User: My target is the chromosome partitioning protein ParB from Pseudomonadaceae, possibly just one domain of it.
Target: MNTPTVIQTSKITPTSDPVRQPDQSQVDAMATSIKEMGILEPILIRKVGKRYEIVPGGGLVRWLAAKKLGIDIIPIRVLQLDDEAFTLSSLIANTSRESIAPKETVGNLERLIEEFGENAAELVMEQMPSLREAAAADPELQARINALLARCKIDSEHAP
Starting binder: MLSEKEISRKIFKPFERFLYYLDRGEDPEKFQEKFSKNFLKVLFPDDDDIVEISADRYQFYQKLFYLVKNNASSEELESFLEEFEKELQ

Structure prediction before any mutation:
């Protein structure tokens, strides 16, 4: 990220769809990380009218920790998600947080990419660290994860 | 659109004023809000909610906000002031 796009922290609202609220220990741990390294990953948002809301799974903990620390600007990326994609992202985020089987999560991500293509790639990437860990002992699932990454065209999105 | 150097010049006075009042023993919370408000007005013009800045500039501003809002020590603030003065050159 050579030229981060930033917004005022106060201009973002939390996710409008039901998502499990993080507990305070998660926020405190993230705040410690931000003190040491800053906010390295952009918070994923969409515009709804005159407001910006966090996409489910797009960085609510990072935003809460930034608010706690008094950090008034944060890095963001605006995703072009309609209401259907936003609802699917909420389902995916809840599945990951409730420790639902990684096979179901992979299936939901495959559906997201099938319907929205490269526009959903960053949402898929947000799920990858936890998904890779959860699927570590399952070679068939690892192959499906690798195919998802190939469909996201990760190398071309890291190029200019 | 202001250059990064012009932005730095415009926020230097509010930061210097914040340090001045802190040295006088004034309540830092009163001036933290004024500093933030002034800085955000410079960085985000009326028509823009979202701006692009360089990665180095973002990290600098993030550290600045953190130090101001979390009552950093005099040593930390003076060290950061030296970095800030280099940005004005």
């Amino acid at each position: 990220m050579n030229t981060p796009t930033v917004i005022q922290t106060s201009k973002i609202t939390p996710t409008s769809d039901p998502v499990r609220q993080p507990d305070q220990s998660q926020v405190d741990a993230m705040a410690t990380s931000i003190k040491e390294m800053g906010i390295l990953e952009p918070i994923l948002i969409r515009k709804v009218g005159k407001r910006y809301e966090i996409v489910p799974g797009g960085g609510l903990v990072r935003w809460l920790a930034a608010k706690k620390l008094g950090i008034d600007i944060i890095p963001i990326r605006v995703l072009q998600l309609d209401d259907e994609a936003f609802t699917l992202s909420s389902l995916i985020a809840n599945t990951s947080r409730e420790s639902i089987a990684p096979k179901e999560t992979v299936g939901n991500l495959e559906r997201l990419i099938e319907e929205f293509g490269e526009n959903a790639a960053e949402l898929v990437m947000e799920q990858m660290p936890s998904l890779r860990e959860a699927a570590a002992a399952d070679p068939e699932l690892q192959a499906r994860i690798n195919a998802l990454l190939a469909r996201c065209k990760i190398d071309s999105e890291h190029a200019p | 659109m202001l250059s990064e150097k012009e932005i730095s010049r415009k926020i230097f006075k509010p930061f210097e004023r914040f340090l001045y009042y802190l040295d006088r023993g004034e309540d830092p919370e009163k001036f933290q809000e004024k500093f933030s408000k002034n800085f955000l007005k410079v960085l985000f013009p009326d028509d823009d909610d979202i701006v692009e800045i360089s990665a180095d500039r973002y990290q600098f501003y993030q550290k600045l906000f953190y130090l101001v809002k979390n009552n950093a020590s005099s040593e930390e603030l003076e060290s950061f002031l030296e970095e800030f003065e280099k940005e004005l050159q």
How does this 89-residue minibinder sit on it?

Advisor: The structures and binding changes here are all computed, not measured. The binder's Val51 and Ile53, in a loop, make backbone hydrogen bonds with the target's Val6 and Pro4. The binder's Leu43, Phe44, Tyr58, Tyr61 and Phe65 gather around the target's Ile73, on a strand. This design is our initial reference.

User: The binder's Ser36 and Lys69 make a hydrogen bond and a salt bridge with the target's Asp72, and Tyr61 touches its Ile73. Do alanine in place of Ser36, phenylalanine in place of Tyr61 and valine in place of Lys69 weaken binding?

Advisor: Yes, the prediction is far weaker, with no reliable pose. Removing both polar partners of the target's Asp72 may matter, but the three mutations cannot be judged separately.

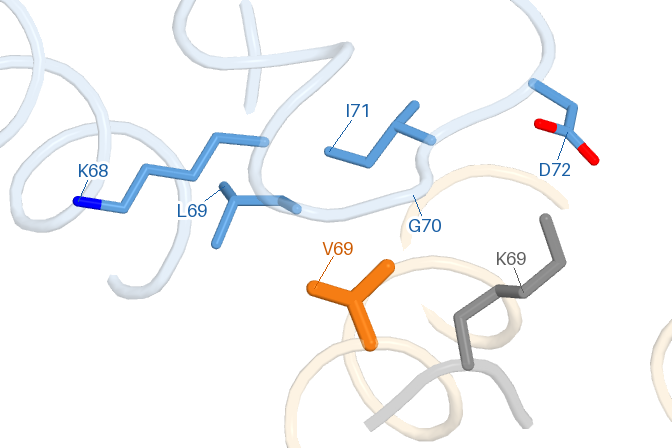
Valine in place of Lys69, overlaid on the reference pose by the target's Leu69, Gly70 and Asp72, with the old side chain gray, the new one orange and the target blue. The close-ups each come from a single predicted structure, whose polar contacts are dashed; the description keeps to bonds found in a majority of the models.

User: Take aspartate in place of Glu52, aspartate in place of Gln62 and tyrosine in place of Phe65. The old residues respectively graze the target's Pro4 and Thr5, touch its Gly38 and Ile71, and lie against its Asp72 and Ile73. Improvement or regression?

Advisor: A large predicted regression, and the binder's placement becomes uncertain. Added charge and polarity beside the target's isoleucines may be unwelcome, though no one mutation is singled out.

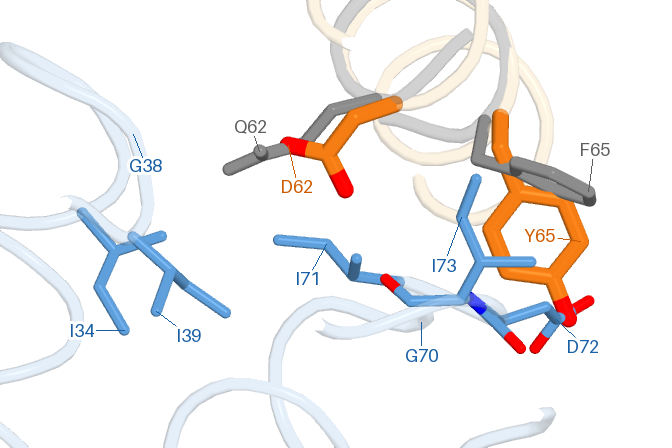
Tyrosine in place of Phe65 and aspartate in place of Gln62, overlaid on the reference pose near the target's Gly38, Ile71, Asp72 and Ile73.

User: The binder's Ile50 rests on the target's Thr5, Ile7, Tyr52 and Ile76. What is your best estimate for glutamate in place of Ile50?

Advisor: It preserves binding, by this estimate. Glutamate loses the target's Ile76 but adds a salt bridge to its Lys47 and a hydrogen bond to its Tyr52, which plausibly compensate. The reference stays.

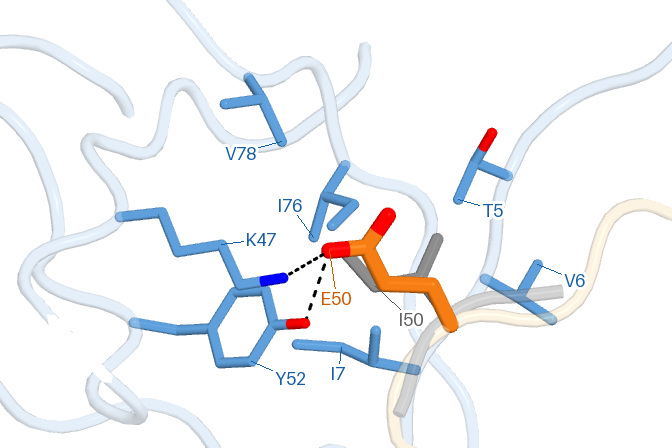
Glutamate in place of Ile50, with the target's Thr5, Ile7, Lys47, Tyr52 and Ile76.

User: Could arginine in place of Leu43, which touches the target's Ile73, cost the binder some grip?

Advisor: Yes, the predicted grip loosens greatly, and no dependable pose emerges. A charge is probably hard to accommodate in this hydrophobic cluster.

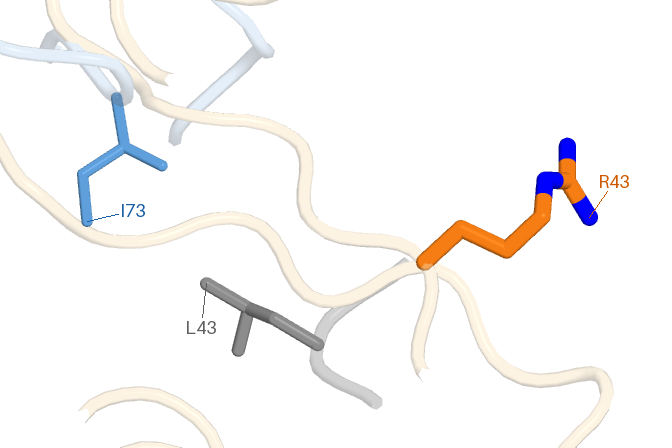
Arginine in place of Leu43, overlaid on the reference pose beside the target's Ile73.

User: The binder's Ile53 bonds to the backbone of the target's Pro4 and leans on its Val6. Does serine in place of Ile53 weaken or strengthen the grip?

Advisor: It weakens it sharply in the model, leaving the pose unresolved. Serine could make the same backbone bond, so the missing hydrophobic side chain is the likelier cause.

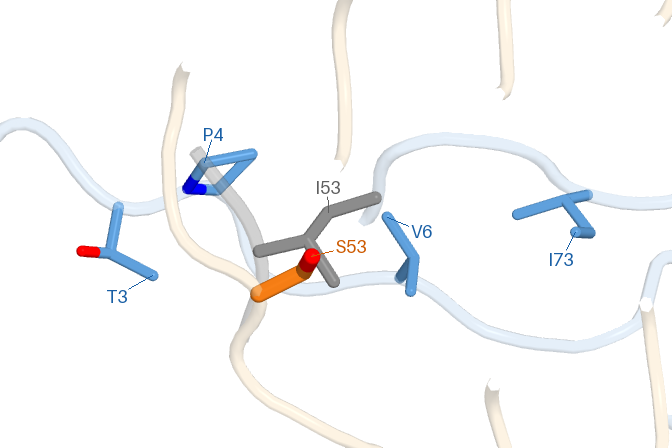
Serine in place of Ile53, near the target's Pro4, Val6 and Ile73.

User: The binder's Val51 holds the target's Val6 backbone to backbone. Does alanine in place of Val51 weaken binding?

Advisor: Yes, it is predicted to. The bond survives, but the binder's Gln62 leaves the target's Gly38, and its Phe65 leaves the target's Asp72. Valine's branched side chain may help hold the loop extended.

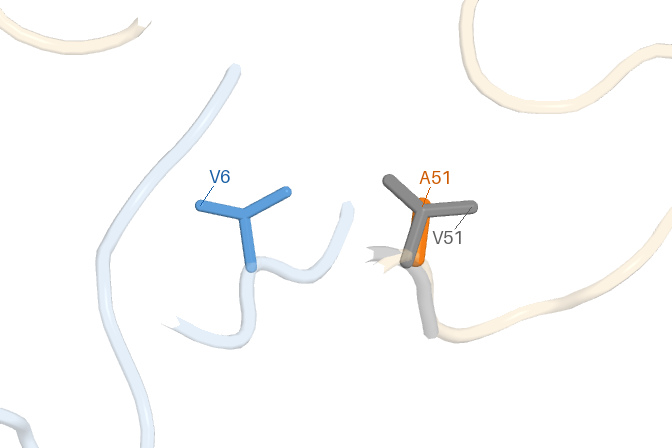
Alanine in place of Val51, beside the target's Val6.

User: At that same backbone contact, is tyrosine in place of Val51 an improvement or a regression?

Advisor: A predicted regression. The bond persists and others form farther away, but the binder's Leu43, Ala55 and Gln62 lose the target's Ile73, Pro4 and Gly38, respectively. The bulky ring may shift how the binder sits.

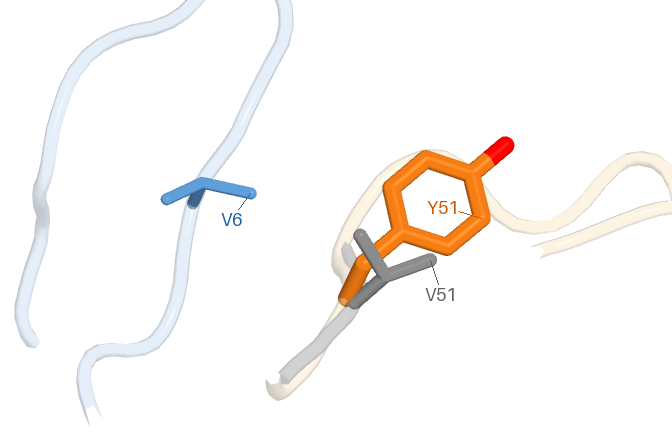
Tyrosine in place of Val51, beside the target's Val6.

User: How would you estimate asparagine in place of Gln62, which touches the target's Gly38 and Ile71?

Advisor: It weakens binding, by this estimate. Asparagine keeps no lasting contact with the target, perhaps because it is shorter while remaining polar.

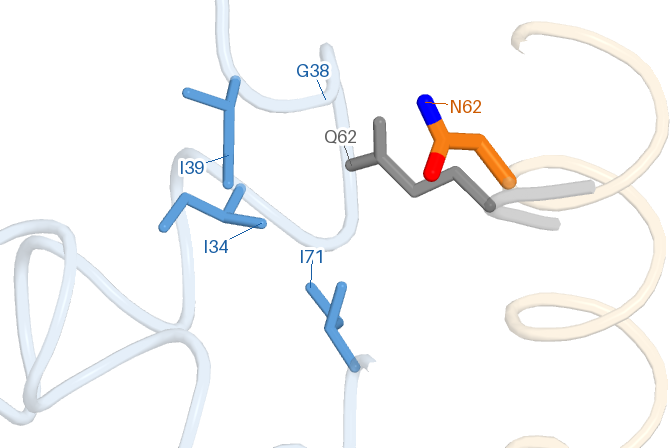
Asparagine in place of Gln62, near the target's Gly38 and Ile71.

User: Consider tryptophan in place of Leu43, tyrosine in place of Phe44 and arginine in place of Gln62. Both Leu43 and Phe44 touch the target's Ile73, Phe44 also covers its Val6 to Gln8, and Gln62 meets its Gly38 and Ile71. Could this cost grip?

Advisor: Yes, the modelled grip is far looser, without a trustworthy pose. Three larger side chains may crowd the interface, but their individual effects are unknown.

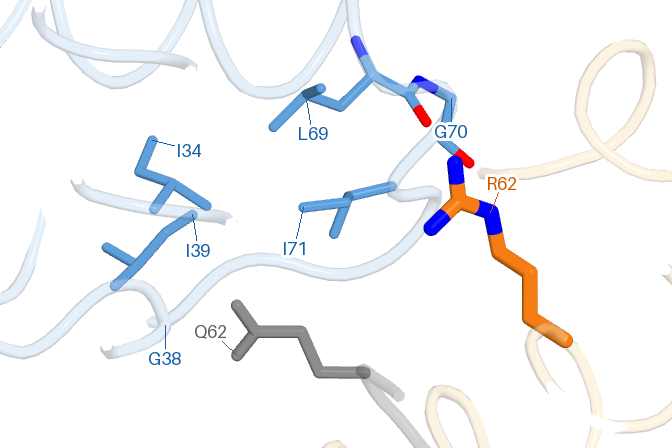
Arginine in place of Gln62, overlaid on the reference pose near the target's Gly38 and Ile71.

User: The binder's Asp49 forms a salt bridge with the target's Lys11 and touches its Tyr52. Does serine in place of Asp49 weaken or strengthen the grip?

Advisor: Neither, the predicted grip is essentially unchanged, so the reference stands. Serine only brushes the target's Val6 and Ile7, but the binder's Asp47 takes over the salt bridge, which probably offsets the loss.

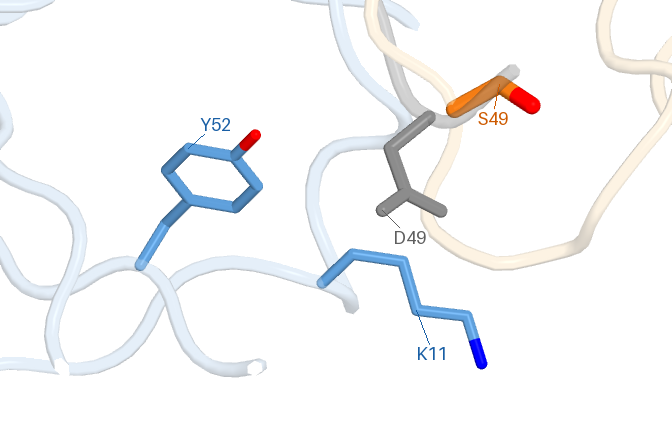
Serine in place of Asp49, with the target's Lys11 and Tyr52.

User: Does valine in place of Gln62, against the target's Gly38 and Ile71, weaken binding?

Advisor: No, it is predicted to strengthen it, and this variant becomes the reference. Valine keeps only the target's Ile71, and the binder's Ala55 loses a backbone bond to the target's Asn2. Since asparagine fares worse, the benefit likely comes from nonpolar character rather than shortness.

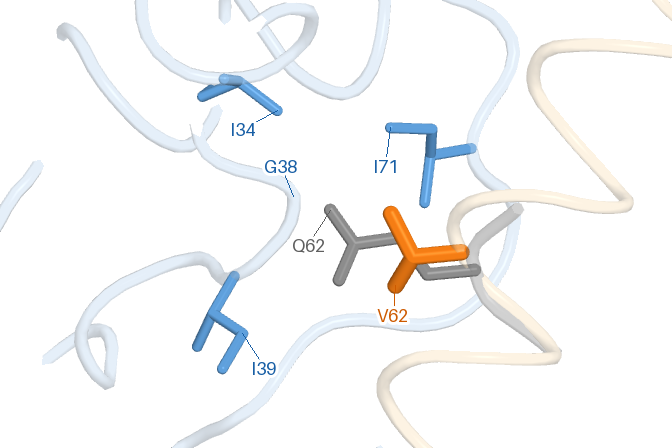
Valine in place of Gln62, near the target's Ile34, Gly38 and Ile71.

User: The binder's Gln32 has no consistent target contact. Is arginine in place of Gln32 an improvement or a regression?

Advisor: A regression, as computed. Arginine also stays clear of the target, while the binder's Tyr61 loses the target's Ile73. The contacts do not explain how that comes about.

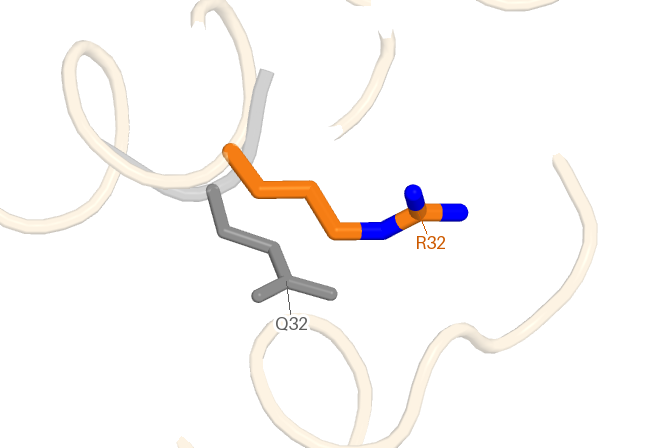
Arginine in place of Gln32, with the old binder overlaid on the new pose and no target residue close enough to draw.

User: What is your estimate for glutamate in place of Asp49, the partner of the target's Lys11 and Tyr52?

Advisor: It strengthens binding, by this estimate, and joins Val62 in the reference. Glutamate merely skims the target's Val6 and Ile7, while the binder's Asp47 pairs with the target's Lys11 and hydrogen-bonds to its Gln8. Serine prompts a similar handover without a gain, so that alone is an incomplete explanation.

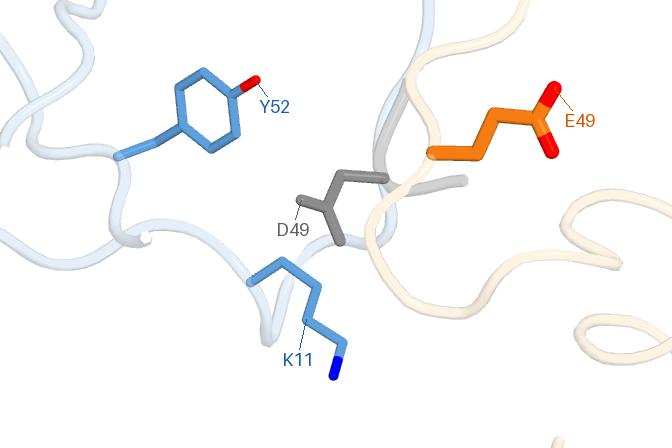
Glutamate in place of Asp49, with the target's Lys11 and Tyr52.

User: Could isoleucine in place of Val51, at the backbone bond to the target's Val6, cost any grip?

Advisor: No, the predicted grip stays as before, and Val51 is retained. Isoleucine keeps the bond and adds packing against the target's Val6, while the binder's Glu52 loses the target's Thr3. Given alanine and tyrosine, a medium, branched side chain seems to suit this position.

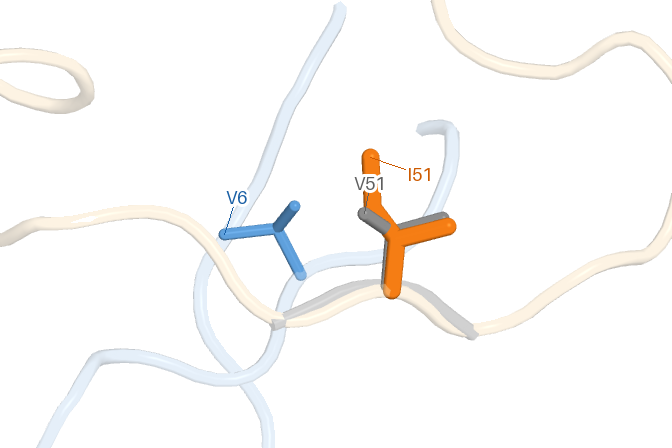
Isoleucine in place of Val51, beside the target's Val6.

User: Now take alanine in place of Ser8, isoleucine in place of Tyr66 and serine in place of Lys69. Ser8 has no regular target contact, Tyr66 touches the target's Lys35 and Leu69, and Lys69 bonds to its Gly70 and Asp72. Weaker or stronger?

Advisor: Stronger, the model predicts, and all three enter the reference. The binder's Ala8 stays off the interface, Ile66 meets the target's Lys35 and Ile71, and Ser69 gives up the salt bridge. The binder's Phe39 now touches the target's Ile73, and its Tyr58 bonds to that residue's backbone. Better hydrophobic packing may be responsible, though no single mutation can take the credit.

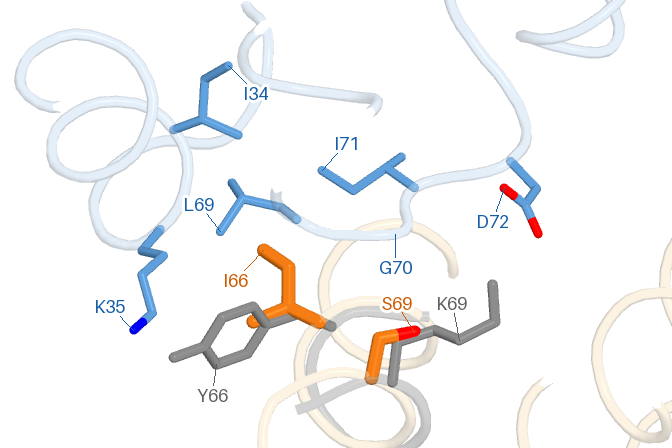
Isoleucine in place of Tyr66 and serine in place of Lys69, near the target's Lys35, Gly70, Ile71 and Asp72.

User: Besides that bond, the binder's Tyr58 lies against the target's Pro4, Val6 and Ile73 to Pro75. Does phenylalanine in place of Tyr58 weaken binding?

Advisor: No, predicted binding looks unaffected, and tyrosine stays. Phenylalanine loses the hydrogen bond and trades the target's Ile74 for its Ile39, while the binder's Ser69 bonds to the target's Gly70. The ring appears to matter more than the hydroxyl.

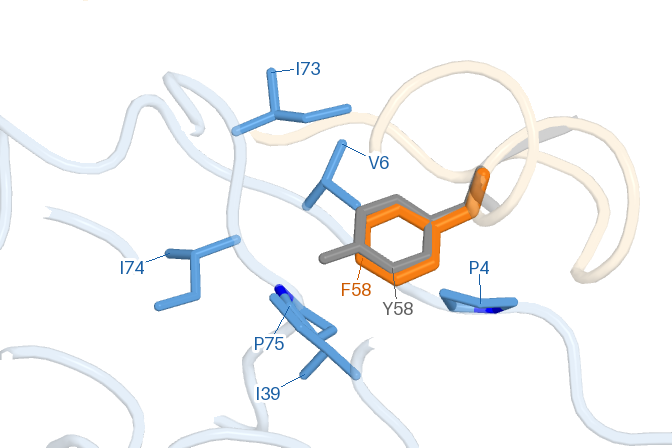
Phenylalanine in place of Tyr58, among the target's Pro4, Val6, Ile39, Ile73 and Pro75.

User: What about arginine in place of Lys63, lysine in place of Glu83 and tryptophan in place of Phe84? None of the old residues steadily touches the target.

Advisor: A large predicted regression. The new residues make no steady contact either. The binder's Ile66 shifts from the target's Ile71 to its Ile34, and the binder's Asn70 loses its bond to the target's Leu69. The binder's own helix packing may be disturbed, but the contacts leave the cause open.

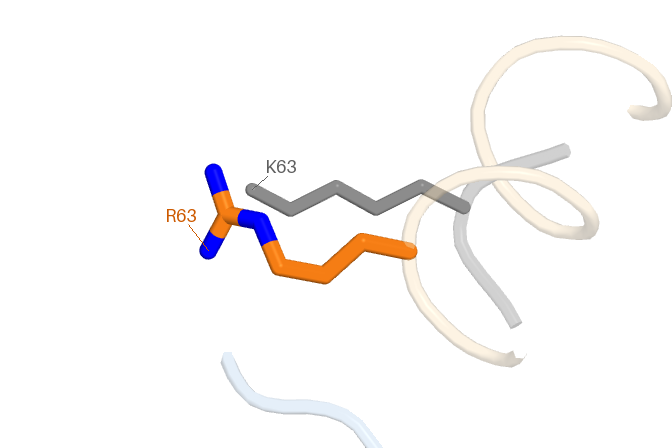
Arginine in place of Lys63, with no target residue close enough to draw.

User: Which design comes out best overall?

Advisor: The one carrying Ala8, Glu49, Val62, Ile66 and Ser69. It is predicted to bind far better than the start, with a confidently modelled interface.
Final binder: MLSEKEIARKIFKPFERFLYYLDRGEDPEKFQEKFSKNFLKVLFPDDDEIVEISADRYQFYVKLFILVSNNASSEELESFLEEFEKELQ

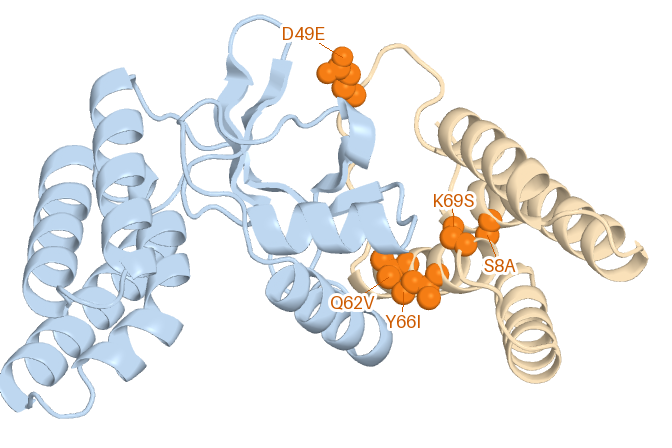
The final complex, with the target pale blue, the binder pale orange and side chains that differ from the start as orange spheres.

User: What does this target want from a binder?

Advisor: The predictions favor a hydrophobic cluster around the target's Ile73, supplied by the binder's Phe39, Leu43, Phe44, Tyr61, Phe65 and an aromatic ring at 58. They also favor backbone pairing with the target's Pro4 and Val6, with a bulky nonpolar residue at binder position 53 and valine or isoleucine at 51. Beside the target's Ile71, branched nonpolar residues suit position 62 and possibly 66.

Binder positions 49 and 50 are more flexible, with glutamate favored at 49, and the salt bridge from 69 appears dispensable. The predictions argue against arginine at 43, serine at 53, alanine or tyrosine at 51 and asparagine at 62, and against assuming that mutations away from the interface are harmless.